# Minibinder interface with a Sphingomonadales EVE domain protein

The target is an EVE domain-containing protein from Sphingomonadales.

Target sequence: MDIYVFASSTLTNIWAGVGSKTWAVSRMEAGSPQEKGRRTKARKMPVGALGILYSSEDKALTVPFIVHSKPDENAEVAHIWPEKWVLPFRIKPLGNPHARMTIEQAKAKLPSFKNGQPFNNLFRVRADFAFQTSQILPDDWAILIEELAN

Starting minibinder sequence: MSRRVRRAKRKAERSLKQLVRTFRLLLKNGLFEDEEDIESFKQTIPDFKEFLKEKVRKVEEEDAQ

Backbone model:
Amino acid sequence: MDIYVFASSTLTNIWAGVGSKTWAVSRMEAGSPQEKGRRTKARKMPVGALGILYSSEDKALTVPFIVHSKPDENAEVAHIWPEKWVLPFRIKPLGNPHARMTIEQAKAKLPSFKNGQPFNNLFRVRADFAFQTSQILPDDWAILIEELAN
Amino acid sequence: MSRRVRRAKRKAERSLKQLVRTFRLLLKNGLFEDEEDIESFKQTIPDFKEFLKEKVRKVEEEDAQ
């Protein structure tokens, strides 16, 4: 099944995004192939899509969520986070950022890691992978929800 | 107290102040969709404070070993 994974370098930005029910991504060079590719992928993300946040600070998955709006290609967000972010979209958080599953916990608990594959093969957690899908097993998602949703 | 513990406490303080600032900016600029969203974000602040206290406590415990 496809899910969307979004990374943050700081825990504070995760708590602010969850509190505001909003997520967004870093700006890329205008007109670059990478910027165009990101916008194309952002348009493909449907309302109702399943997502999860990744904290690079804690090296952990947190806060499963449902996508509640299409990304706004014409907006910048300047009041939620110290930096300016783009492509904002609404989220319905399914959990509290207090609940986390570290990379080590995920490797121990999720069925997809039984073959010993790297975490980053399964979860597309790099910032430049924003709006890419991660393909996981339904049983992986079931465990993530059991541990991280409230 | 150690340098590691002092750094963790200062980071926690800055992080909490940043979240409170975000809340105030969203209120000031009328960017909450409704009262439920205001109350929900308001609760996020003490929850984050407790989370940060636990993170600092864990650093204190590791430093004491």

Every structure and binding effect described here is a computational prediction, not a measurement.

## Helix 1 beside target His79

Predicted binding with L25D improves over the starting design. Binder position 25, in helix 1, only grazes target His79 as either leucine or aspartate, so the contacts do not explain the gain. A charged side chain may suit this edge of the interface better than a hydrophobic one with little to pack against. This candidate becomes the current lead.

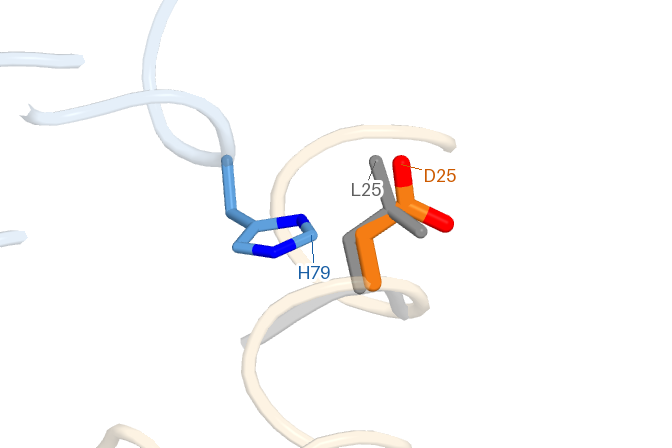
L25D beside target His79, with the old side chain in gray, the new one in orange and the target in blue. Throughout, dashed lines are the polar contacts of just the one model drawn; only those that persist from model to model count as bonds in the text.

After L26A, the binder is predicted to bind more loosely than the current lead. Its Leu26 rests against target His79 and Ile80, whereas alanine hardly reaches His79. Binder Asn29 and Phe41 pick up packing, but the hydrogen bonds from Ser15 and Gln18 to target Thr12 and Asn13 disappear. The leucine's bulk probably helps seat helix 1, and Leu26 stays.

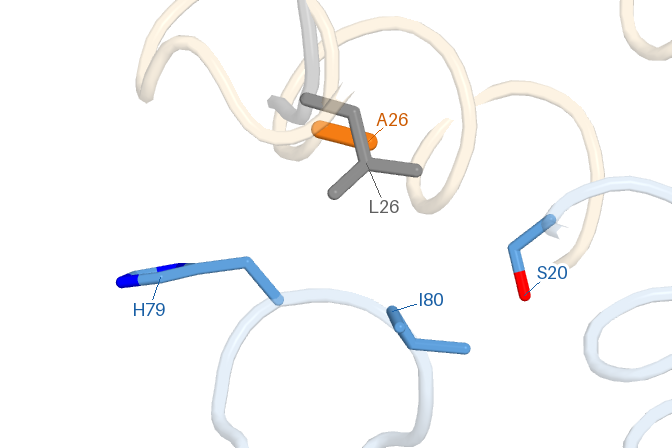
L26A with target Ser20, His79 and Ile80.

## The two helices along target Trp15, Gly19 and Ile80

D47N with F51L gives a worse predicted binder. In helix 2, Asn47 lies against target Trp15 just as the aspartate does. Leu51 keeps the phenylalanine's contacts with target Trp15 and His98 but loses Leu11 and Arg100, although binder Phe48 now reaches Leu11. The smaller side chain at 51 is a plausible cause, but the two mutations are not separated. Neither is kept.

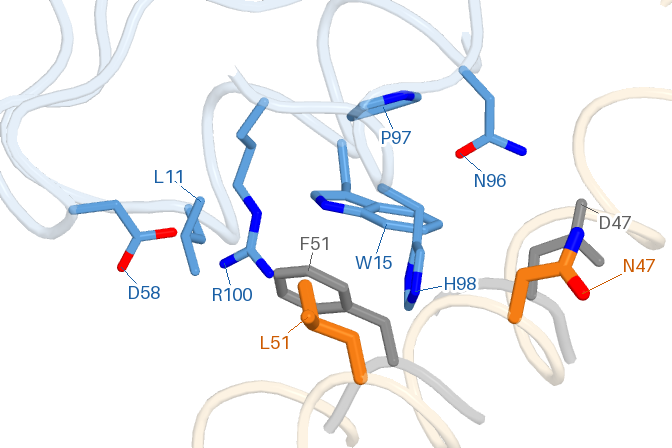
D47N and F51L among target residues including Leu11, Trp15, His98 and Arg100.

With F41Y and F48L, the binder is expected to hold the target far less firmly. In the current lead, Phe41 covers target Gly19 and Ser20, while Phe48 meets target Thr12 and Trp15. The candidate cannot be placed reliably on the target, so its contacts are unknown. An added hydroxyl could crowd the close fit over the glycine, and leucine offers the tryptophan less surface. Both phenylalanines stay.

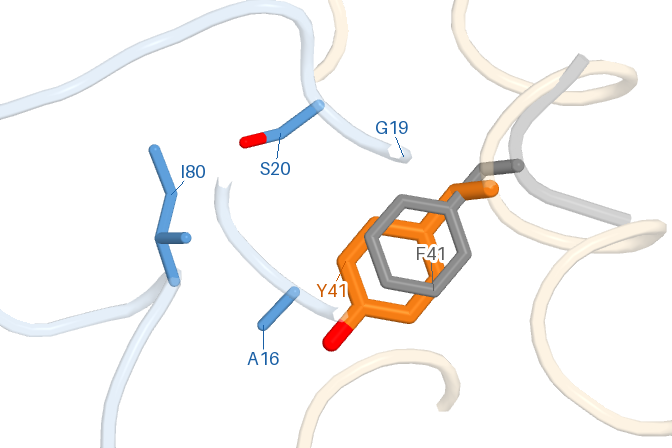
F41Y with target Ala16, Gly19, Ser20 and Ile80.

Modelled binding by the L26S and K55A candidate trails that of the current lead by a wide margin. Binder Ser26 trades packing against target His79 and Ile80 for a hydrogen bond to the His79 backbone. Binder Ala55 gives up the lysine's contact with target Leu11 and its salt bridge to target Asp58, while removing a positive charge near target Arg100. The new bond and reduced repulsion apparently cannot offset the losses, and both mutations are dropped.

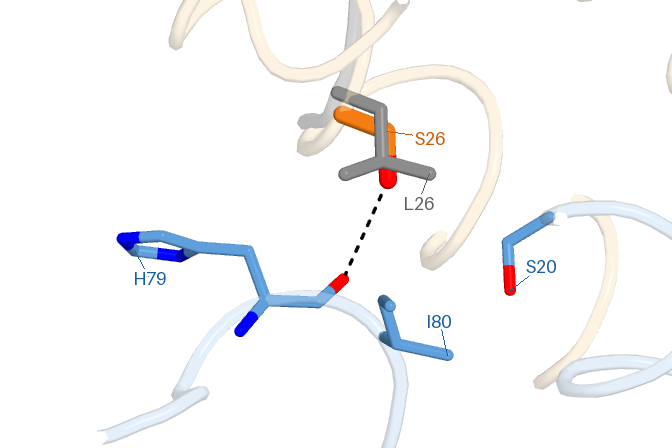
L26S with target Ser20, His79 and Ile80.

Computed binding with F41H and D47S worsens sharply. Binder His41 remains over target Gly19 and Ser20 and adds a backbone hydrogen bond to Gly19, while Ser47 stays on target Trp15 and forms hydrogen bonds with His98. However, binder Gln18 loses its bond to target Asn13, and binder Thr44 leaves Trp15. Burying a more polar ring at 41 may cost more than the new bonds return, though either mutation could be responsible. The current lead is unchanged.

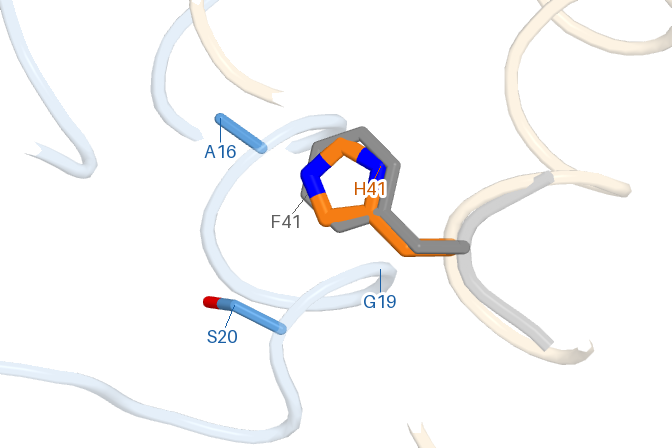
F41H with target Ala16, Gly19 and Ser20.

After L19M, D25N and K55Q, the binder is expected to bind more loosely. Its Met19 touches target Trp15 and Ala16 as leucine does, and Asn25 still only brushes target His79. The clearest difference is at binder Gln55, which loses target Leu11 and the Asp58 salt bridge and just skims Arg100. That loss may matter, as may the missing negative charge at 25. None of these mutations is kept.

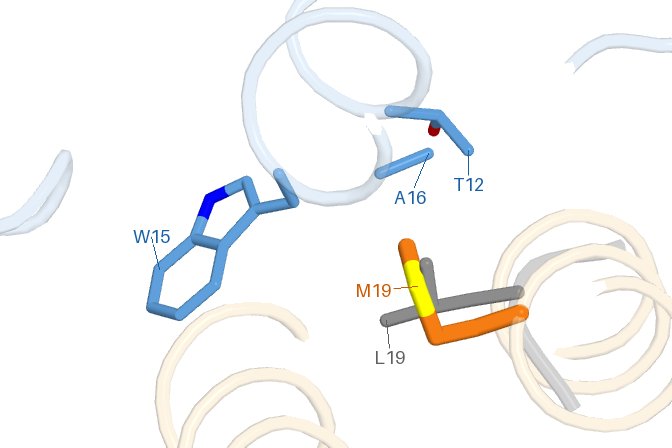
L19M with target Thr12, Trp15 and Ala16.

D25K, L26F and E33D together make a much worse predicted binder. Binder Lys25 reverses a charge while scarcely touching target Ala78 and His79, and the larger Phe26 adds target Ser20 to its neighbours. In the binder's loop, the shorter Asp33 keeps the salt bridge to target Arg90 but no longer lies against it. Binder Thr44 also loses target Trp15. Charge, crowding and reach could each contribute, and the candidate is set aside.

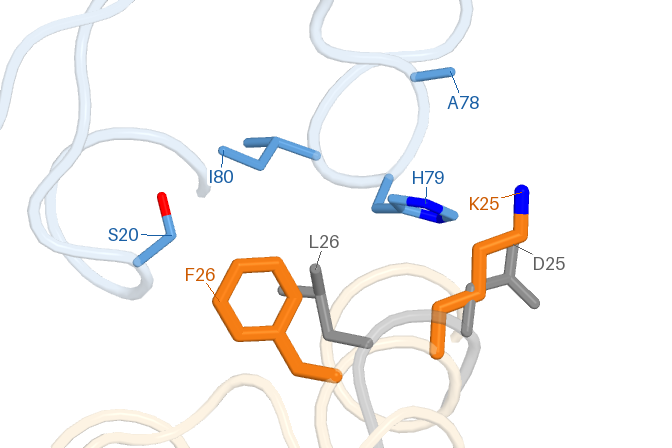
L26F and D25K with target Ser20, Ala78, His79 and Ile80.

With Q18F, the binder is predicted to hold the target much less firmly. Its Gln18 fits against target Thr12 and Pro82 and hydrogen bonds to Asn13. Phenylalanine preserves that packing and adds target Trp81, but cannot make the bond. Since this mutation comes alone, it suggests that the site prefers a polar amide to extra hydrophobic bulk. Gln18 stays.

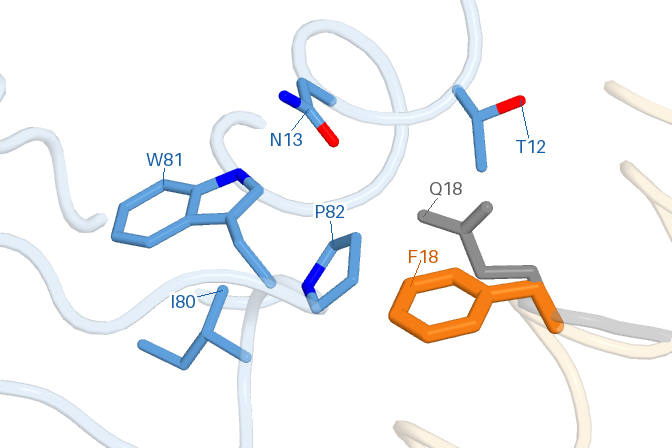
Q18F with target Thr12, Asn13, Ile80, Trp81 and Pro82.

Predicted binding by the F41N, F48E and F51M candidate falls far behind that of the current lead. No trustworthy bound arrangement emerges, so there are no new contacts to compare. The binder's three rings normally cover a stretch that includes target Leu11, Trp15 and Gly19. Replacing them, and putting a charge at 48, probably dismantles the hydrophobic face of helix 2. The mutations are discarded.

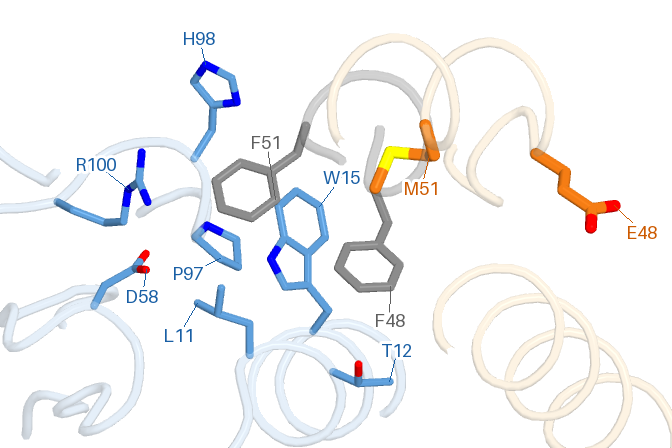
F51M and F48E laid onto the current lead's pose, with target residues including Leu11, Thr12, Trp15, His98 and Arg100.

## Target Lys21, Arg90 and the binder's outer surface

Predicted binding with T22A and S40D improves. Binder Ser40 barely reaches target Lys21, whereas Asp40 lies against it and forms a salt bridge. Binder Ala22 still contacts target Ile80, though without the threonine's hydrogen bond to its backbone. Elsewhere, binder Asp25 settles against target His79, Asp47 gains a backbone hydrogen bond to target His98, and Leu19 loses target Trp15. The new charge pair is an appealing explanation, but neither mutation is tested alone. Both enter the current lead.

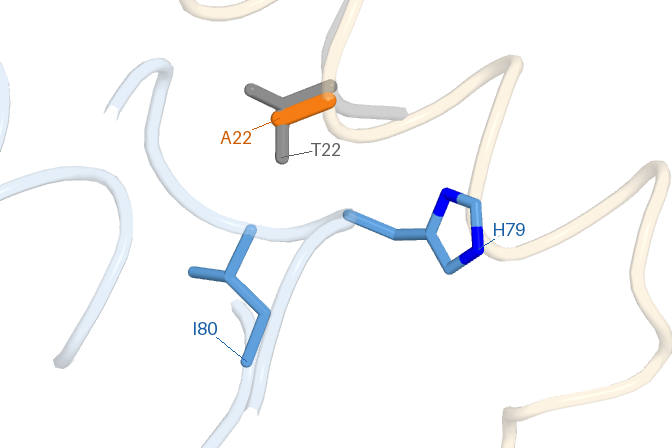
T22A with target His79 and Ile80.

After S2T, E13K and F23A, the binder is modelled as binding more loosely. None of these binder positions has a lasting target contact before or after, so the interface offers no explanation. An indirect effect on the binder's fold or overall charge is possible. The current lead stands.

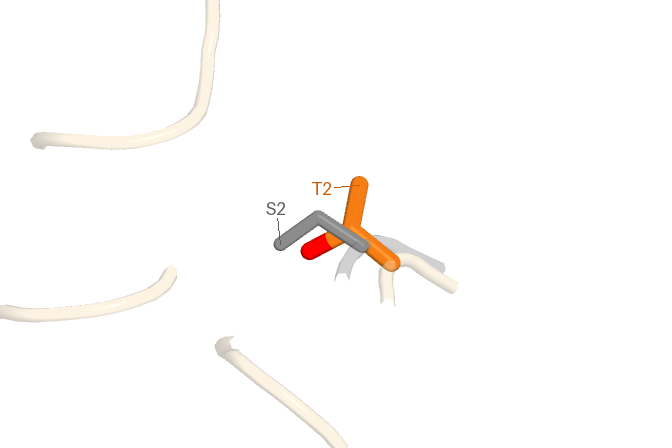
S2T, with no target residue near enough to be drawn.

E33Q, F41Q and K55W yield a far worse predicted binder. Its position on the target is too uncertain to assign contacts. The mutations remove the charges that pair with target Arg90 and Asp58, along with the ring over target Gly19 and Ser20. Any of these losses could unsettle the complex, and none of the mutations goes forward.

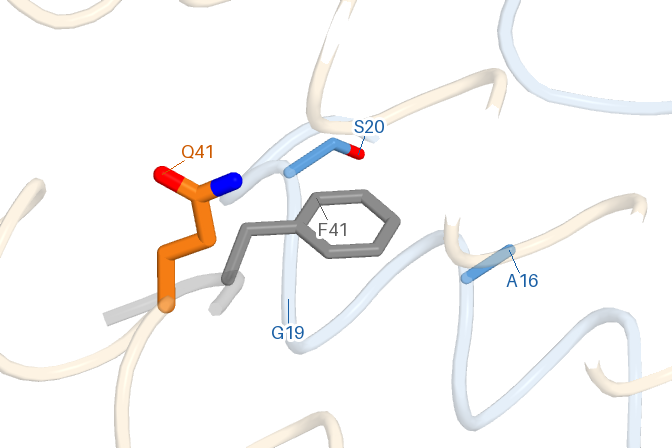
F41Q with target Ala16, Gly19 and Ser20.

With L19V and L27K, the binder is expected to hold the target about as firmly as the current lead. Binder Leu19 sits against target Ala16, while the shorter valine only brushes Ala16 and Thr12. Binder position 27 makes no steady contact either way. Binder Lys55 loses its salt bridge to target Asp58, but it and binder Lys58 also cease to sit near the positive target Arg100, so the effects may cancel. Neither mutation is adopted.

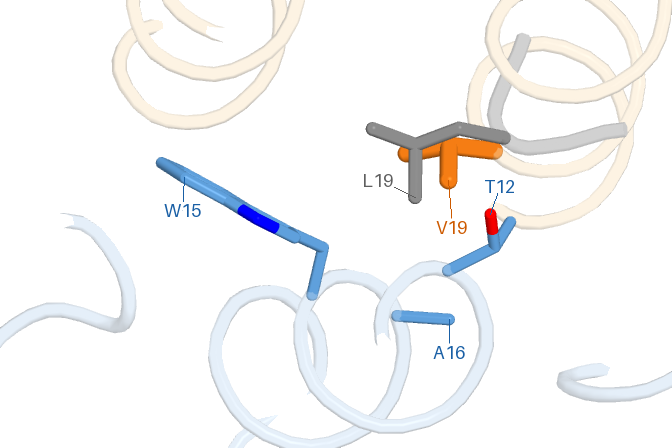
L19V with target Thr12, Trp15 and Ala16.

Computed binding by the K28D candidate resembles that of the current lead. Neither lysine nor aspartate at this helix 1 position engages the target consistently, which probably explains why reversing the charge is tolerated. The binder keeps Lys28.

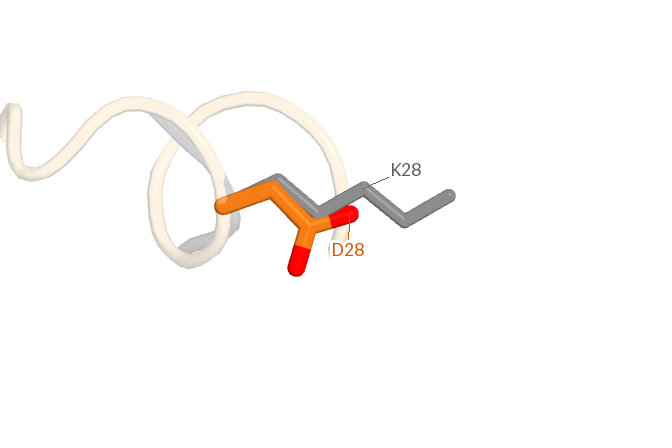
K28D, with no target residue near enough to be drawn.

## Around target Thr12 and Arg100

Modelled binding with S15D, P46K and R57Q improves. Binder Asp15 touches and hydrogen bonds to target Thr12 just as serine does, and positions 46 and 57 have no steady target contact in either form. Binder Asp37 gains packing against target Lys21, while Asp47 loses its backbone bond to target His98. Binder Lys55 loses both its salt bridge to target Asp58 and its unfavourable closeness to target Arg100.

These shifts do not clearly account for the gain. Proline lacks the backbone NH that a helix uses for hydrogen bonding, so replacing Pro46 may steady helix 2, but this candidate does not isolate that effect. All three mutations join the current lead.

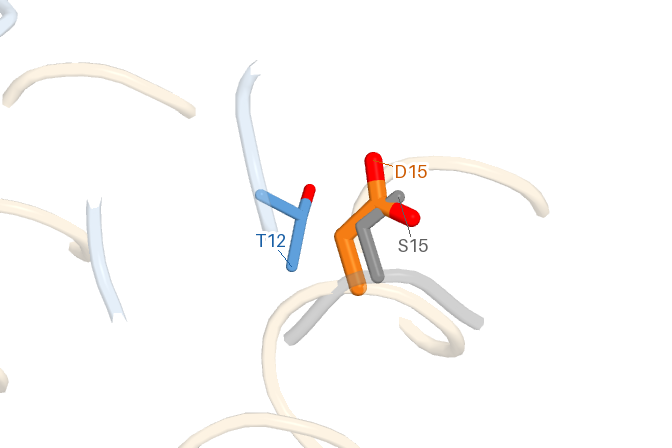
S15D beside target Thr12.

After F51Y, the binder is predicted to bind much as before. Its Tyr51 keeps the contacts with target Leu11, Trp15 and His98 and loses the one with Arg100. This suggests that the aromatic ring does most of the work and that touching Arg100 is dispensable. With no clear gain, Phe51 stays.

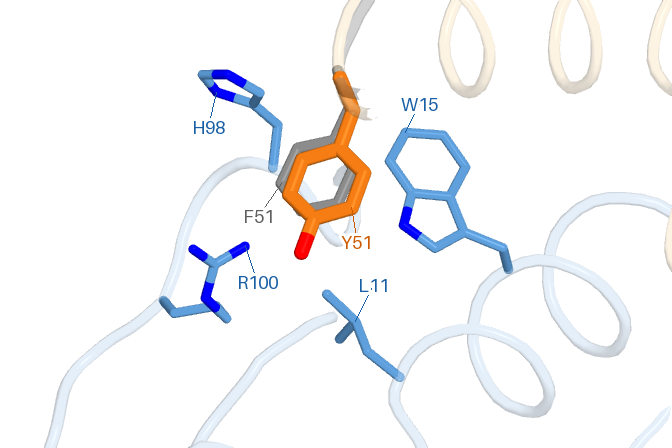
F51Y with target Leu11, Trp15, His98 and Arg100.

## The whole interface

The best design overall carries S15D, T22A, L25D, S40D, P46K and R57Q. It is predicted to bind far better than the starting design, and its interface is modelled with confidence.

Final minibinder sequence: MSRRVRRAKRKAERDLKQLVRAFRDLLKNGLFEDEEDIEDFKQTIKDFKEFLKEKVQKVEEEDAQ

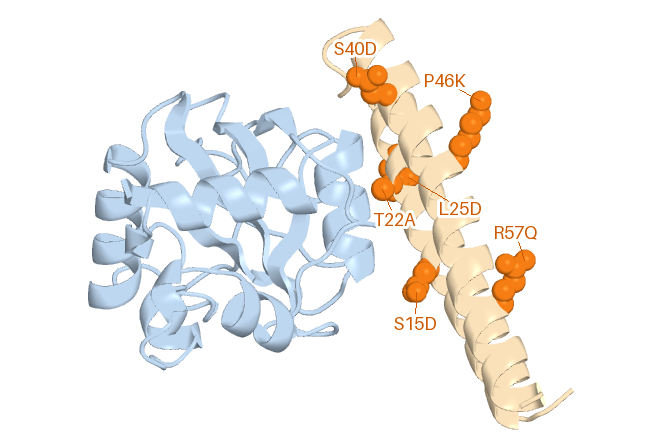
The final complex, with the target in pale blue, the binder in pale orange and the side chains that differ from the start as orange spheres.

The predictions favor an aromatic face on helix 2, with binder Phe41 over target Gly19 and Ser20, and Phe48 and Phe51 around target Trp15. Tyrosine is tolerated at 51. Every candidate that replaces Phe41 is predicted to be far worse, although each also carries other mutations.

On helix 1, they favor glutamine at 18 to hydrogen bond with target Asn13, leucine at 26 against target Ile80, and aspartate over leucine at 25. Serine or aspartate at 15 can bond to target Thr12, and alanine is sufficient at 22. The best design also meets target Lys21 and Arg90 with the acidic Glu33, Asp37 and Asp40, and has no proline in helix 2.

The clearest things to avoid are shrinking binder Leu26 and putting a hydrophobic ring at 18. Evidence from combined mutations also argues against polar or smaller replacements for the helix 2 phenylalanines, even when the model shows new hydrogen bonds in return.